# Reading an antibody interface with a DUF3791 protein, substitution by substitution

The starting design is an antibody Fv, made of a VH and a VL chain, that sits against a largely helical surface of the DUF3791 domain-containing protein from Faecalicoccus pleomorphus. Every structure and outcome here is a computed view of the interface, not a laboratory measurement.

Target sequence: MKPMDEITFIVLCIQRLALYLEISQEEVYTRFNAKKIIENFILPCFSVLKTQSWLIVQNELVALMQN

Starting design: VH: QITLKESGPTLVKPTQTLTLTCTFSGFSSSLDLGIVSWIRQPPGKALEWLASINVLDSKKNNPSLKSRLTVTKDTSKNQVVLTMTNMDPVDTATYYCARPDVDNYDTKAFKVWGQGTLVTVSS VL: DIQMTQSPSSLSTSVGDRVTITCRASQGISNALAWYQQKPGKAPKLLIYAASNLQSGVASRFSGSGSGTDFTFTISSLQPEDVATYFCQQSYSTPRTFGQGTKLEIK

Predicted structure:
Amino acid sequence: MKPMDEITFIVLCIQRLALYLEISQEEVYTRFNAKKIIENFILPCFSVLKTQSWLIVQNELVALMQN
Amino acid sequence: QITLKESGPTLVKPTQTLTLTCTFSGFSSSLDLGIVSWIRQPPGKALEWLASINVLDSKKNNPSLKSRLTVTKDTSKNQVVLTMTNMDPVDTATYYCARPDVDNYDTKAFKVWGQGTLVTVSS
Amino acid sequence: DIQMTQSPSSLSTSVGDRVTITCRASQGISNALAWYQQKPGKAPKLLIYAASNLQSGVASRFSGSGSGTDFTFTISSLQPEDVATYFCQQSYSTPRTFGQGTKLEIK
Repeated sequence: MKPMDEITFIVLCIQRLALYLEISQEEVYTRFNAKKIIENFILPCFSVLKTQSWLIVQNELVALMQN
Repeated sequence: QITLKESGPTLVKPTQTLTLTCTFSGFSSSLDLGIVSWIRQPPGKALEWLASINVLDSKKNNPSLKSRLTVTKDTSKNQVVLTMTNMDPVDTATYYCARPDVDNYDTKAFKVWGQGTLVTVSS
Repeated sequence: DIQMTQSPSSLSTSVGDRVTITCRASQGISNALAWYQQKPGKAPKLLIYAASNLQSGVASRFSGSGSGTDFTFTISSLQPEDVATYFCQQSYSTPRTFGQGTKLEIK
């Protein structure tokens, strides 16, 4: 199994959040862009985030999307 | 463990508006809300999904009832509220709130249910 | 809307017998199907999710199979406490829709 790269991790976050929230992947991406979540949170914190459970990552991303 | 409880009137007259509240407990924060659905079951009949709301205020209504239904949430009170207008005797049913498991949303199955509240619509 | 058709509508059989209930979707729903048990006056209880996955805390005599449009729910050896109505539910699209139920009794 190869290490997960940043792009794969971003795609997985979008897919899983879309399922969790019952919204389209496009809407998740739009909300990510509105709060600059990819460039200000996911990419800078990738090395830590990739080691966290999905529940932890999910809760952080949802909190950022609400604020 | 997350629990749900429905509250509201048990008797409503035709044409009146029904308001039901679903209260959650067992959450560590409002961020665990996920998605909550309202589902009803007329006596002796199949379950009917009514509406849902998620933590980001995204809402879906059953198209057959959409003009009659409003779903809202108050995360500070751990509550989701269903409002249904112009009640009719055919709307007599047990009303449930329900949600998927916190940890696994890949199937959208309803693991957590409230006890249900019977609402009778009668003169 | 996706229609869910269950068969049979009722079933009477003996303790220890194998019980089979089927559910057919009006279009393909992949594995997005759940099975519930409901006893009188109670909320439904989730037994099977994603067509074949046993929910935590559910007895191993319950199982599910199928994908696409045809799904099967099985009780390998009927117990007295299994008297209930059983429903399938598709979670593929909104509105979520349920089968009409199968009432299971012991003769």

Residues are numbered sequentially along each chain, not by an antibody numbering scheme. Binder residues carry the label VH or VL.

VH supplies most of the contact. In CDR-H1, VH Leu31 rests on target Ala63, the backbone of VH Gly34 hydrogen-bonds to target Tyr20, and VH Ile35 lies against target Glu22. In CDR-H2, VH Asn54 and Lys60 bond to the backbone of target Leu21 and Glu22, respectively, while VH Val55 and Leu56 cover a patch formed by target Leu21, Arg31, Val62, Met65 and Gln66. VH Lys108 in CDR-H3 reaches target Leu19 and Glu22, and VL Arg96 in CDR-L3 forms a salt bridge with that same glutamate.

Each design is compared with the best one so far, called the parent.

## 1. VH Ile35Asn and Lys108Tyr

Should VH Ile35Asn and Lys108Tyr be made together, recognition of the target is predicted to deteriorate. In the parent, both residues lie against target Glu22, and the lysine also touches target Leu19 and bonds to its backbone. The variant has no reliable pose, so its contacts are unknown. Losing a hydrophobic side chain and a positive charge beside the glutamate could each matter, but the pair cannot be separated. Neither is kept.

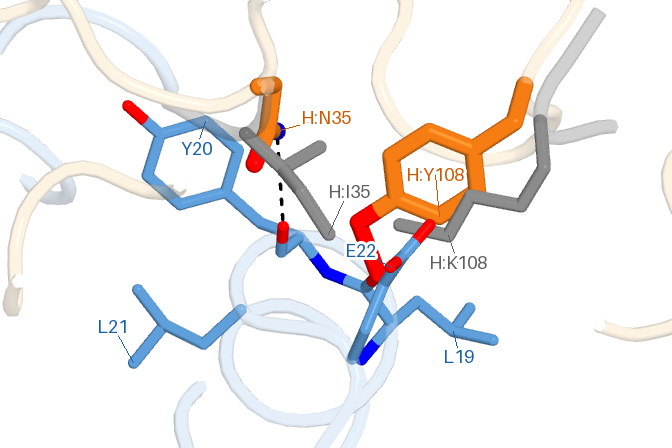
VH Ile35Asn and Lys108Tyr, with old side chains in gray, new ones in orange, and target Leu19, Tyr20, Leu21 and Glu22 in blue. In every panel, a dashed line is a polar contact in that particular model; the text goes by what most predictions agree on, which may be fewer bonds.

## 2. VH Leu31Gly

Taken alone, VH Leu31Gly may well loosen binding, according to the prediction. The leucine rests on target Ala63, whereas the glycine variant cannot be placed with confidence. Glycine removes the side chain and frees the backbone, so CDR-H1 may lose both packing and shape. The parent stays.

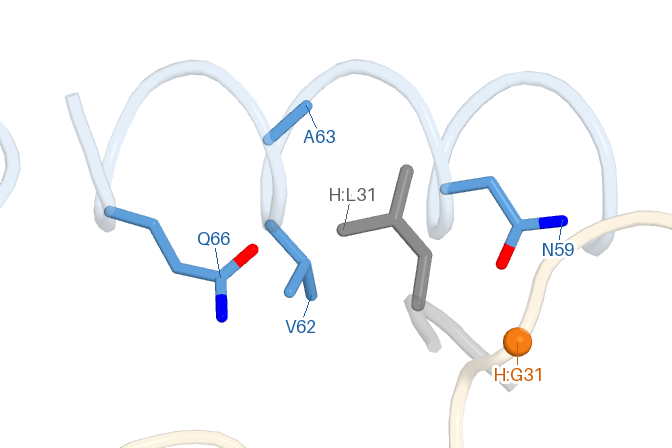
VH Leu31Gly laid onto the parent's pose, near target Asn59, Val62, Ala63 and Gln66.

## 3. VH Lys60Ser and Lys108Gln

With VH Lys60Ser and Lys108Gln, predicted binding underperforms the parent's. The lysines bond to the backbone of target Glu22 and Leu19, respectively, and no dependable arrangement emerges for their replacements. Both new residues are shorter and neutral, so lost reach or lost charge near target Glu22 is a plausible cause, though neither can be blamed individually. Both are dropped.

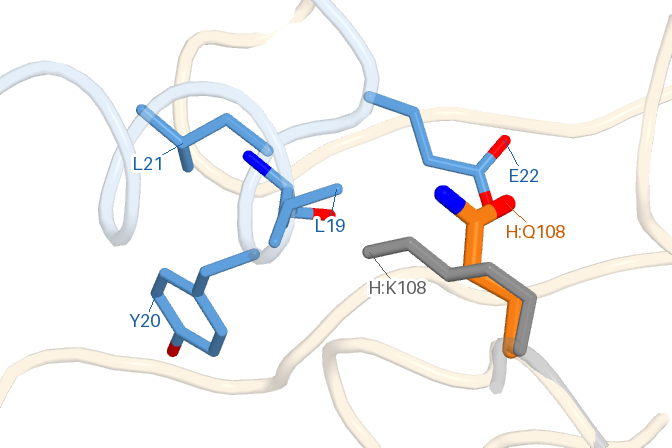
VH Lys108Gln laid onto the parent's pose, beside target Leu19, Tyr20, Leu21 and Glu22.

## 4. VH Leu31Trp

The VH Leu31Trp variant is expected to bind about as well as the parent. Tryptophan gives up the contact with target Ala63 and finds no lasting partner, and VH Lys108 loses its hydrogen bond to target Leu19. This suggests that the leucine's packing is worth little, and that glycine's cost has more to do with flexibility. The parent is retained.

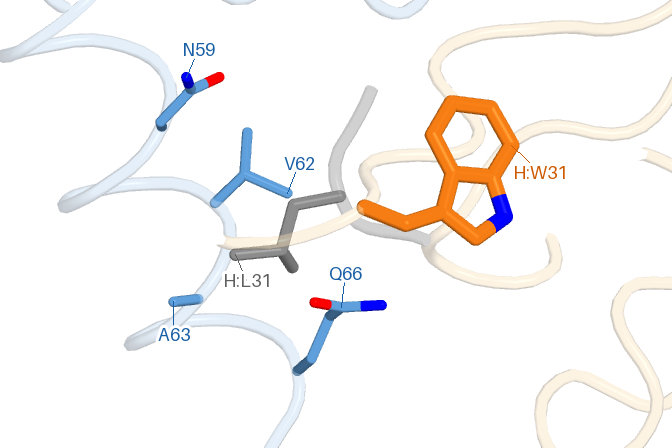
VH Leu31Trp with target Asn59, Val62, Ala63 and Gln66.

## 5. VH Asp103Trp and Tyr105Trp

For VH Asp103Trp with Tyr105Trp, the computed verdict is an impaired binder. Both CDR-H3 residues only graze the target in the parent, the aspartate at target Leu55 and the tyrosine at target Leu19 and Tyr20. Larger rings could in principle add packing, but the variant's placement is uncertain. One or both may crowd the interface or distort the loop, and neither is carried forward.

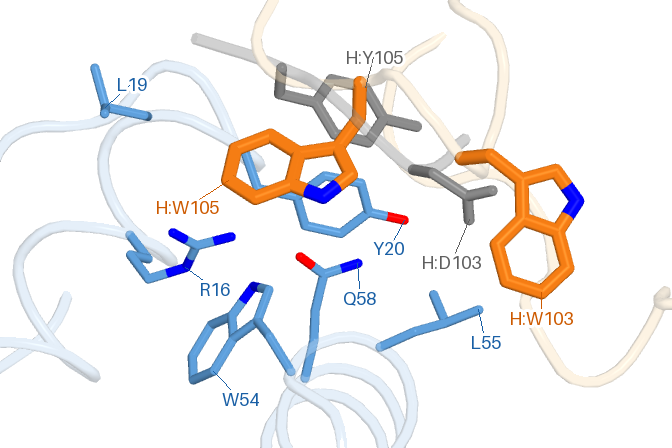
VH Asp103Trp and Tyr105Trp with target Arg16, Leu19, Tyr20, Trp54, Leu55 and Gln58.

## 6. VH Ile35Arg

Should VH Ile35Arg be made, modelled recognition of the target deteriorates. The isoleucine lies against target Glu22, so arginine might seem a natural partner, yet no trustworthy pose results. The glutamate already pairs with VL Arg96, and another long cation may fit poorly where a compact hydrophobic residue sits. Isoleucine stays.

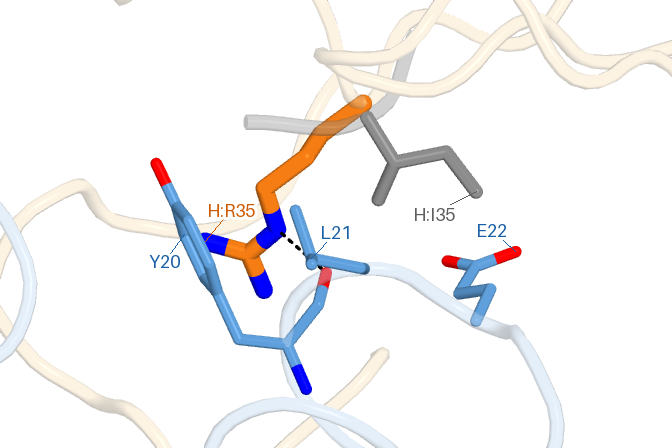
VH Ile35Arg beside target Tyr20, Leu21 and Glu22.

## 7. VH Val102Ala

On its own, VH Val102Ala may well leave predicted binding as tight as the parent's. Valine brushes target Leu55 and Gln58, while alanine makes no consistent contact. Elsewhere in CDR-H3, VH Tyr105 gains packing against target Leu19 and a hydrogen bond to target Trp54, as VH Lys108 loses its own packing on that leucine. These shifts may roughly cancel, and the parent stands.

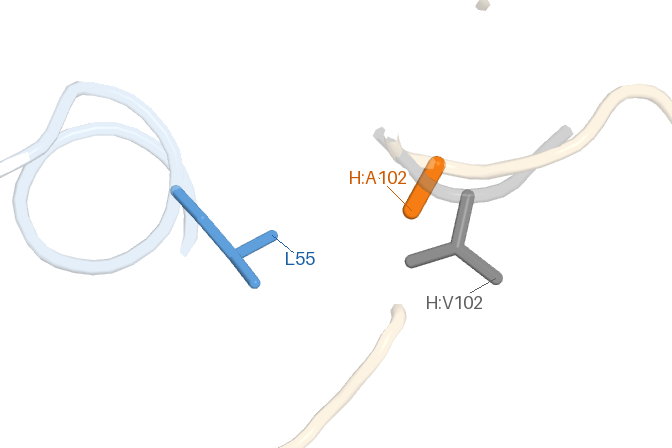
VH Val102Ala next to target Leu55.

## 8. VH Leu31Ala

The VH Leu31Ala variant's predicted binding outperforms the parent's. Where leucine rests on target Ala63, alanine nestles against target Asn59 and Val62, and its backbone bonds to target Tyr20. The backbone of VH Asp32 also gains a bond to that tyrosine, VH Ser30 bonds to target Gln66, and VH Tyr105 settles against target Leu19. Hydrogen bonds from VH Val55 to target Gln66 and from VH Lys108 to target Leu19 are lost.

A reading that fits all the residues tried here is that a methyl group lets CDR-H1 approach more closely than leucine or tryptophan allows, without the looseness of glycine. This design becomes the parent.

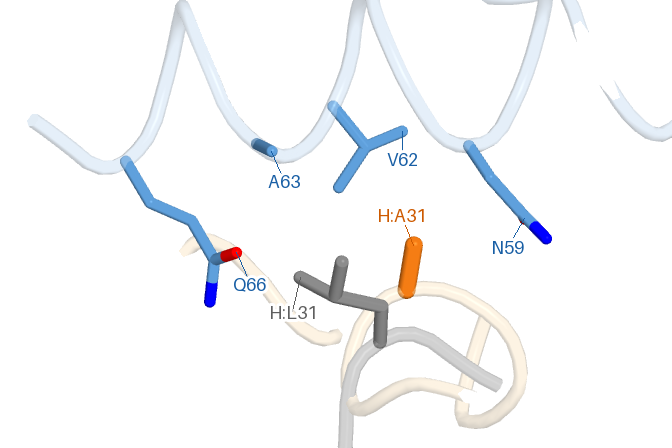
VH Leu31Ala with target Asn59, Val62, Ala63 and Gln66.

## 9. VH Asp32Tyr and VL Arg96Gly

The variant with VH Asp32Tyr and VL Arg96Gly should, by prediction, bind about as well as the parent. Aspartate hydrogen-bonds to target Asn59 and, through its backbone, to target Tyr20, whereas tyrosine simply leans on the asparagine. Glycine abandons the salt bridge to target Glu22 and offers no stable contact in return. The contacts do not explain why these losses cost so little, and one substitution may mask the other. Neither is kept.

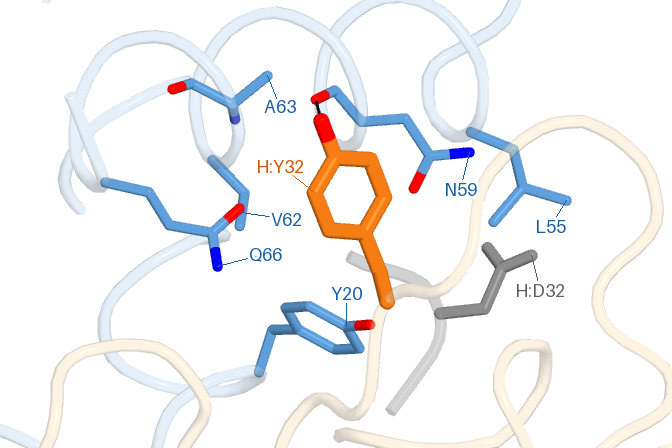
VH Asp32Tyr with target residues including Tyr20, Leu55, Asn59 and Val62.

## 10. VH Asp32Glu

For VH Asp32Glu, the computed verdict is a greatly improved binder. Glutamate keeps the same charge, the backbone bond to target Tyr20 and the hydrogen bond to target Asn59, so the contacts alone do not explain so large a gain. Its extra methylene may let it reach the asparagine with less strain. This design, which retains VH Ala31, is the new parent.

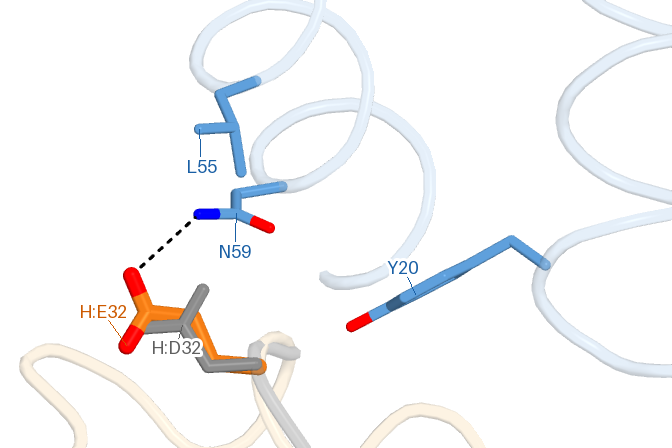
VH Asp32Glu with target Tyr20, Leu55 and Asn59.

## 11. VH Val55Trp

Should VH Val55Trp be made, recognition is predicted to deteriorate sharply. Valine in CDR-H2 sits against target Val62 and Gln66, one helical turn apart, and with tryptophan the complex has no convincing pose. A small branched side chain probably suits this close approach to the helix, where an indole ring would lack room. Valine stays.

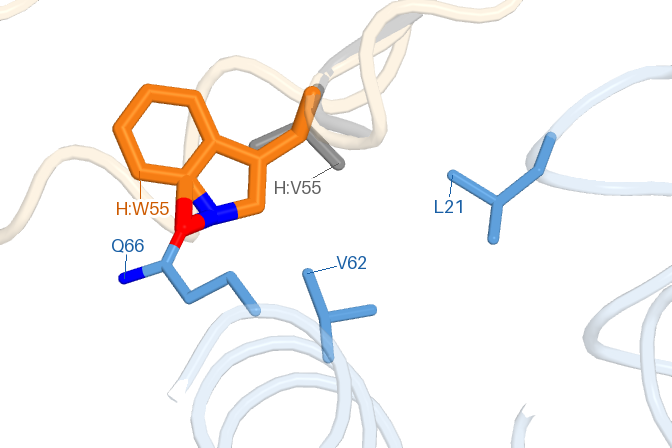
VH Val55Trp with target Leu21, Val62 and Gln66.

## 12. VH Val102Ile and Asp103Arg

Taken together, VH Val102Ile and Asp103Arg may well tighten binding, the prediction indicates. Isoleucine turns valine's glancing touch on target Leu55 into real packing, while arginine, like the aspartate before it, only skims that leucine. Better hydrophobic contact is the visible change, but the charge reversal could also contribute, and neither substitution is tested alone. Both pass into the new parent.

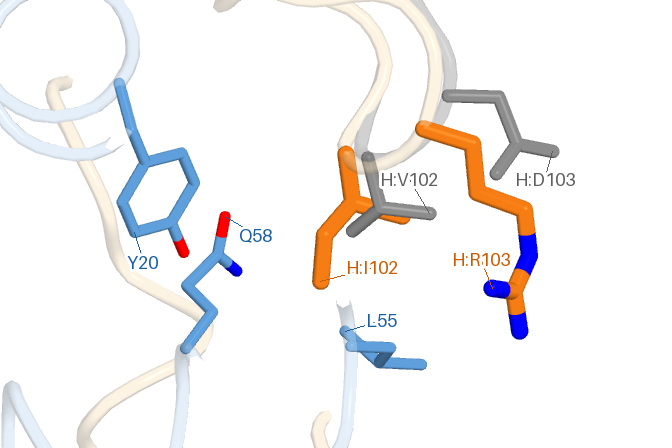
VH Val102Ile and Asp103Arg with target Tyr20, Leu55 and Gln58.

## 13. VH Gly34Pro

The VH Gly34Pro variant's modelled binding falls far short of the parent's. Glycine's backbone hydrogen-bonds to target Tyr20, and the proline variant cannot be positioned reliably. Proline lacks an amide hydrogen, restricts backbone angles and adds bulk, any of which could upset the fit of CDR-H1 around the tyrosine. Glycine is retained.

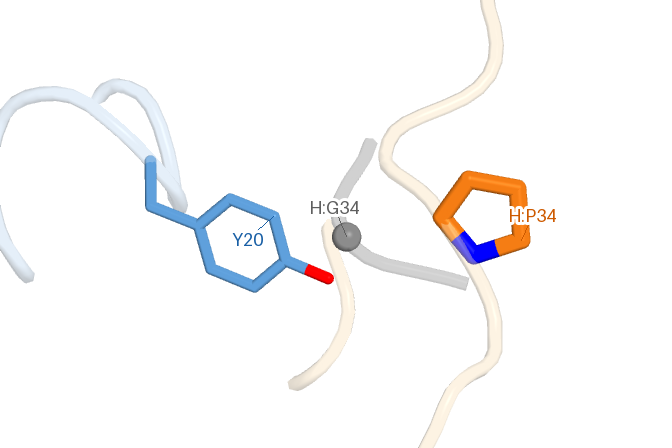
VH Gly34Pro laid onto the parent's pose, beside target Tyr20.

## 14. VH Tyr105His

The VH Tyr105His variant is expected to bind less tightly than the parent. By now the tyrosine lies against target Leu19 and Tyr20 and hydrogen-bonds to target Trp54. Histidine instead touches target Arg16 and Trp54, without that bond. VH Asp106 also loses its packing on target Leu19, and VH Leu56 its backbone bond to target Arg31. The larger ring and its hydroxyl seem better able to span this site, and tyrosine stays.

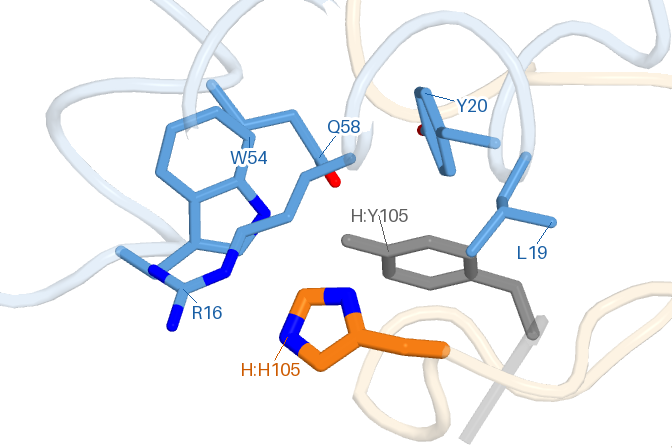
VH Tyr105His with target Arg16, Leu19, Tyr20, Trp54 and Gln58.

## 15. VL Arg96Tyr

For VL Arg96Tyr, the computed verdict is a severely impaired binder. The salt bridge to target Glu22 becomes a hydrogen bond from a neutral side chain. Lost charge is a tempting explanation, but design 9 also removes this arginine with little net effect. Tyrosine's rigid bulk may therefore be part of the problem, or the different VH residues in design 9 may offset the loss. Arginine is kept.

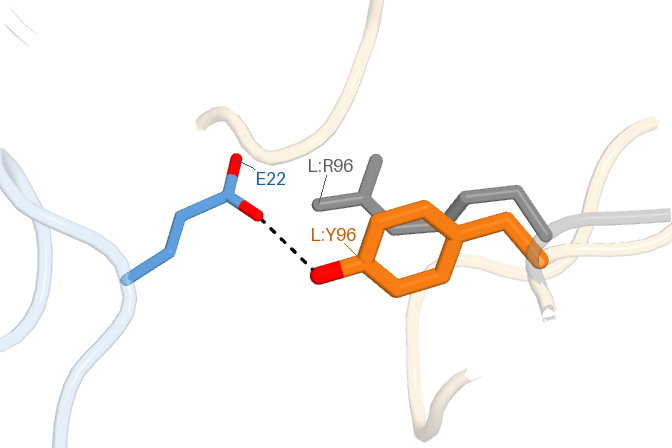
VL Arg96Tyr next to target Glu22.

## 16. VH Ser29Tyr and Asp106Ile

Should VH Ser29Tyr and Asp106Ile be made, predicted recognition continues essentially unaltered. Serine and tyrosine alike just brush target Asn59, and isoleucine rests on target Leu19 as aspartate does. Both positions appear tolerant, although opposing effects cannot be excluded. The parent stands.

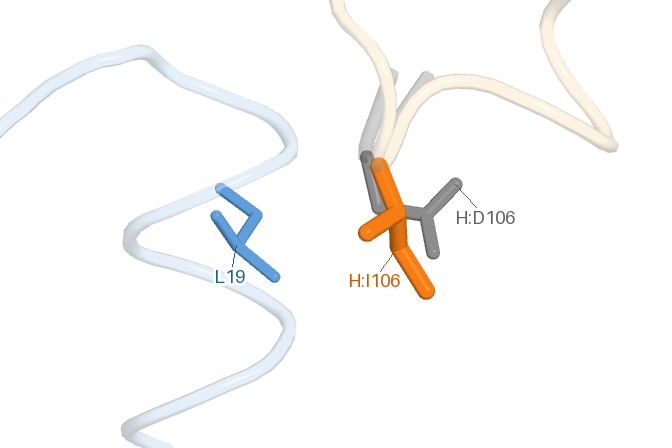
VH Asp106Ile next to target Leu19.

## The final design

The best design overall is design 12, which carries VH Leu31Ala, Asp32Glu, Val102Ile and Asp103Arg with an unchanged VL. It is predicted to bind far better than the start, and its interface is modelled with confidence.

Final design: VH: QITLKESGPTLVKPTQTLTLTCTFSGFSSSAELGIVSWIRQPPGKALEWLASINVLDSKKNNPSLKSRLTVTKDTSKNQVVLTMTNMDPVDTATYYCARPDIRNYDTKAFKVWGQGTLVTVSS VL: DIQMTQSPSSLSTSVGDRVTITCRASQGISNALAWYQQKPGKAPKLLIYAASNLQSGVASRFSGSGSGTDFTFTISSLQPEDVATYFCQQSYSTPRTFGQGTKLEIK

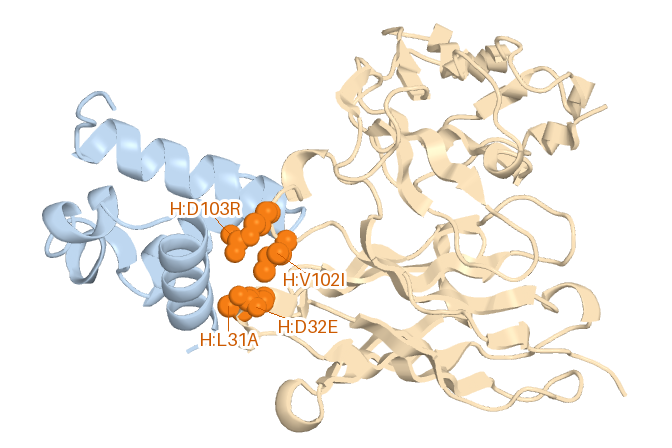
The whole final complex, with the target in pale blue, the binder in pale orange and the side chains that differ from the start as orange spheres.

## What this target wants from a binder

The predictions favor a CDR-H1 whose backbone lies close to target Tyr20. That means alanine at VH 31, glutamate at VH 32 to reach target Asn59, and glycine at VH 34. In CDR-H2 they favor compact valine at VH 55 against target Val62 and Gln66. Its neighbors VH Asn54 and Leu56 also form part of the interface, though neither is varied.

Around the target's loop residue Glu22, the favored arrangement keeps VH Ile35, VH Lys60 and VL Arg96. In CDR-H3, it has tyrosine at VH 105 spanning target Leu19, Tyr20 and Trp54, with VH Ile102 and Arg103, supported only as a pair, near target Leu55.

The predictions most strongly disfavor proline at VH 34, tryptophan at VH 55 and tyrosine at VL 96. They also argue against glycine at VH 31, arginine at VH 35, histidine at VH 105 and paired tryptophans at VH 103 and 105. No design that introduces a large aromatic ring improves on its parent, so the predictions favor modest adjustments of side-chain size that preserve the backbone bonds to target Tyr20.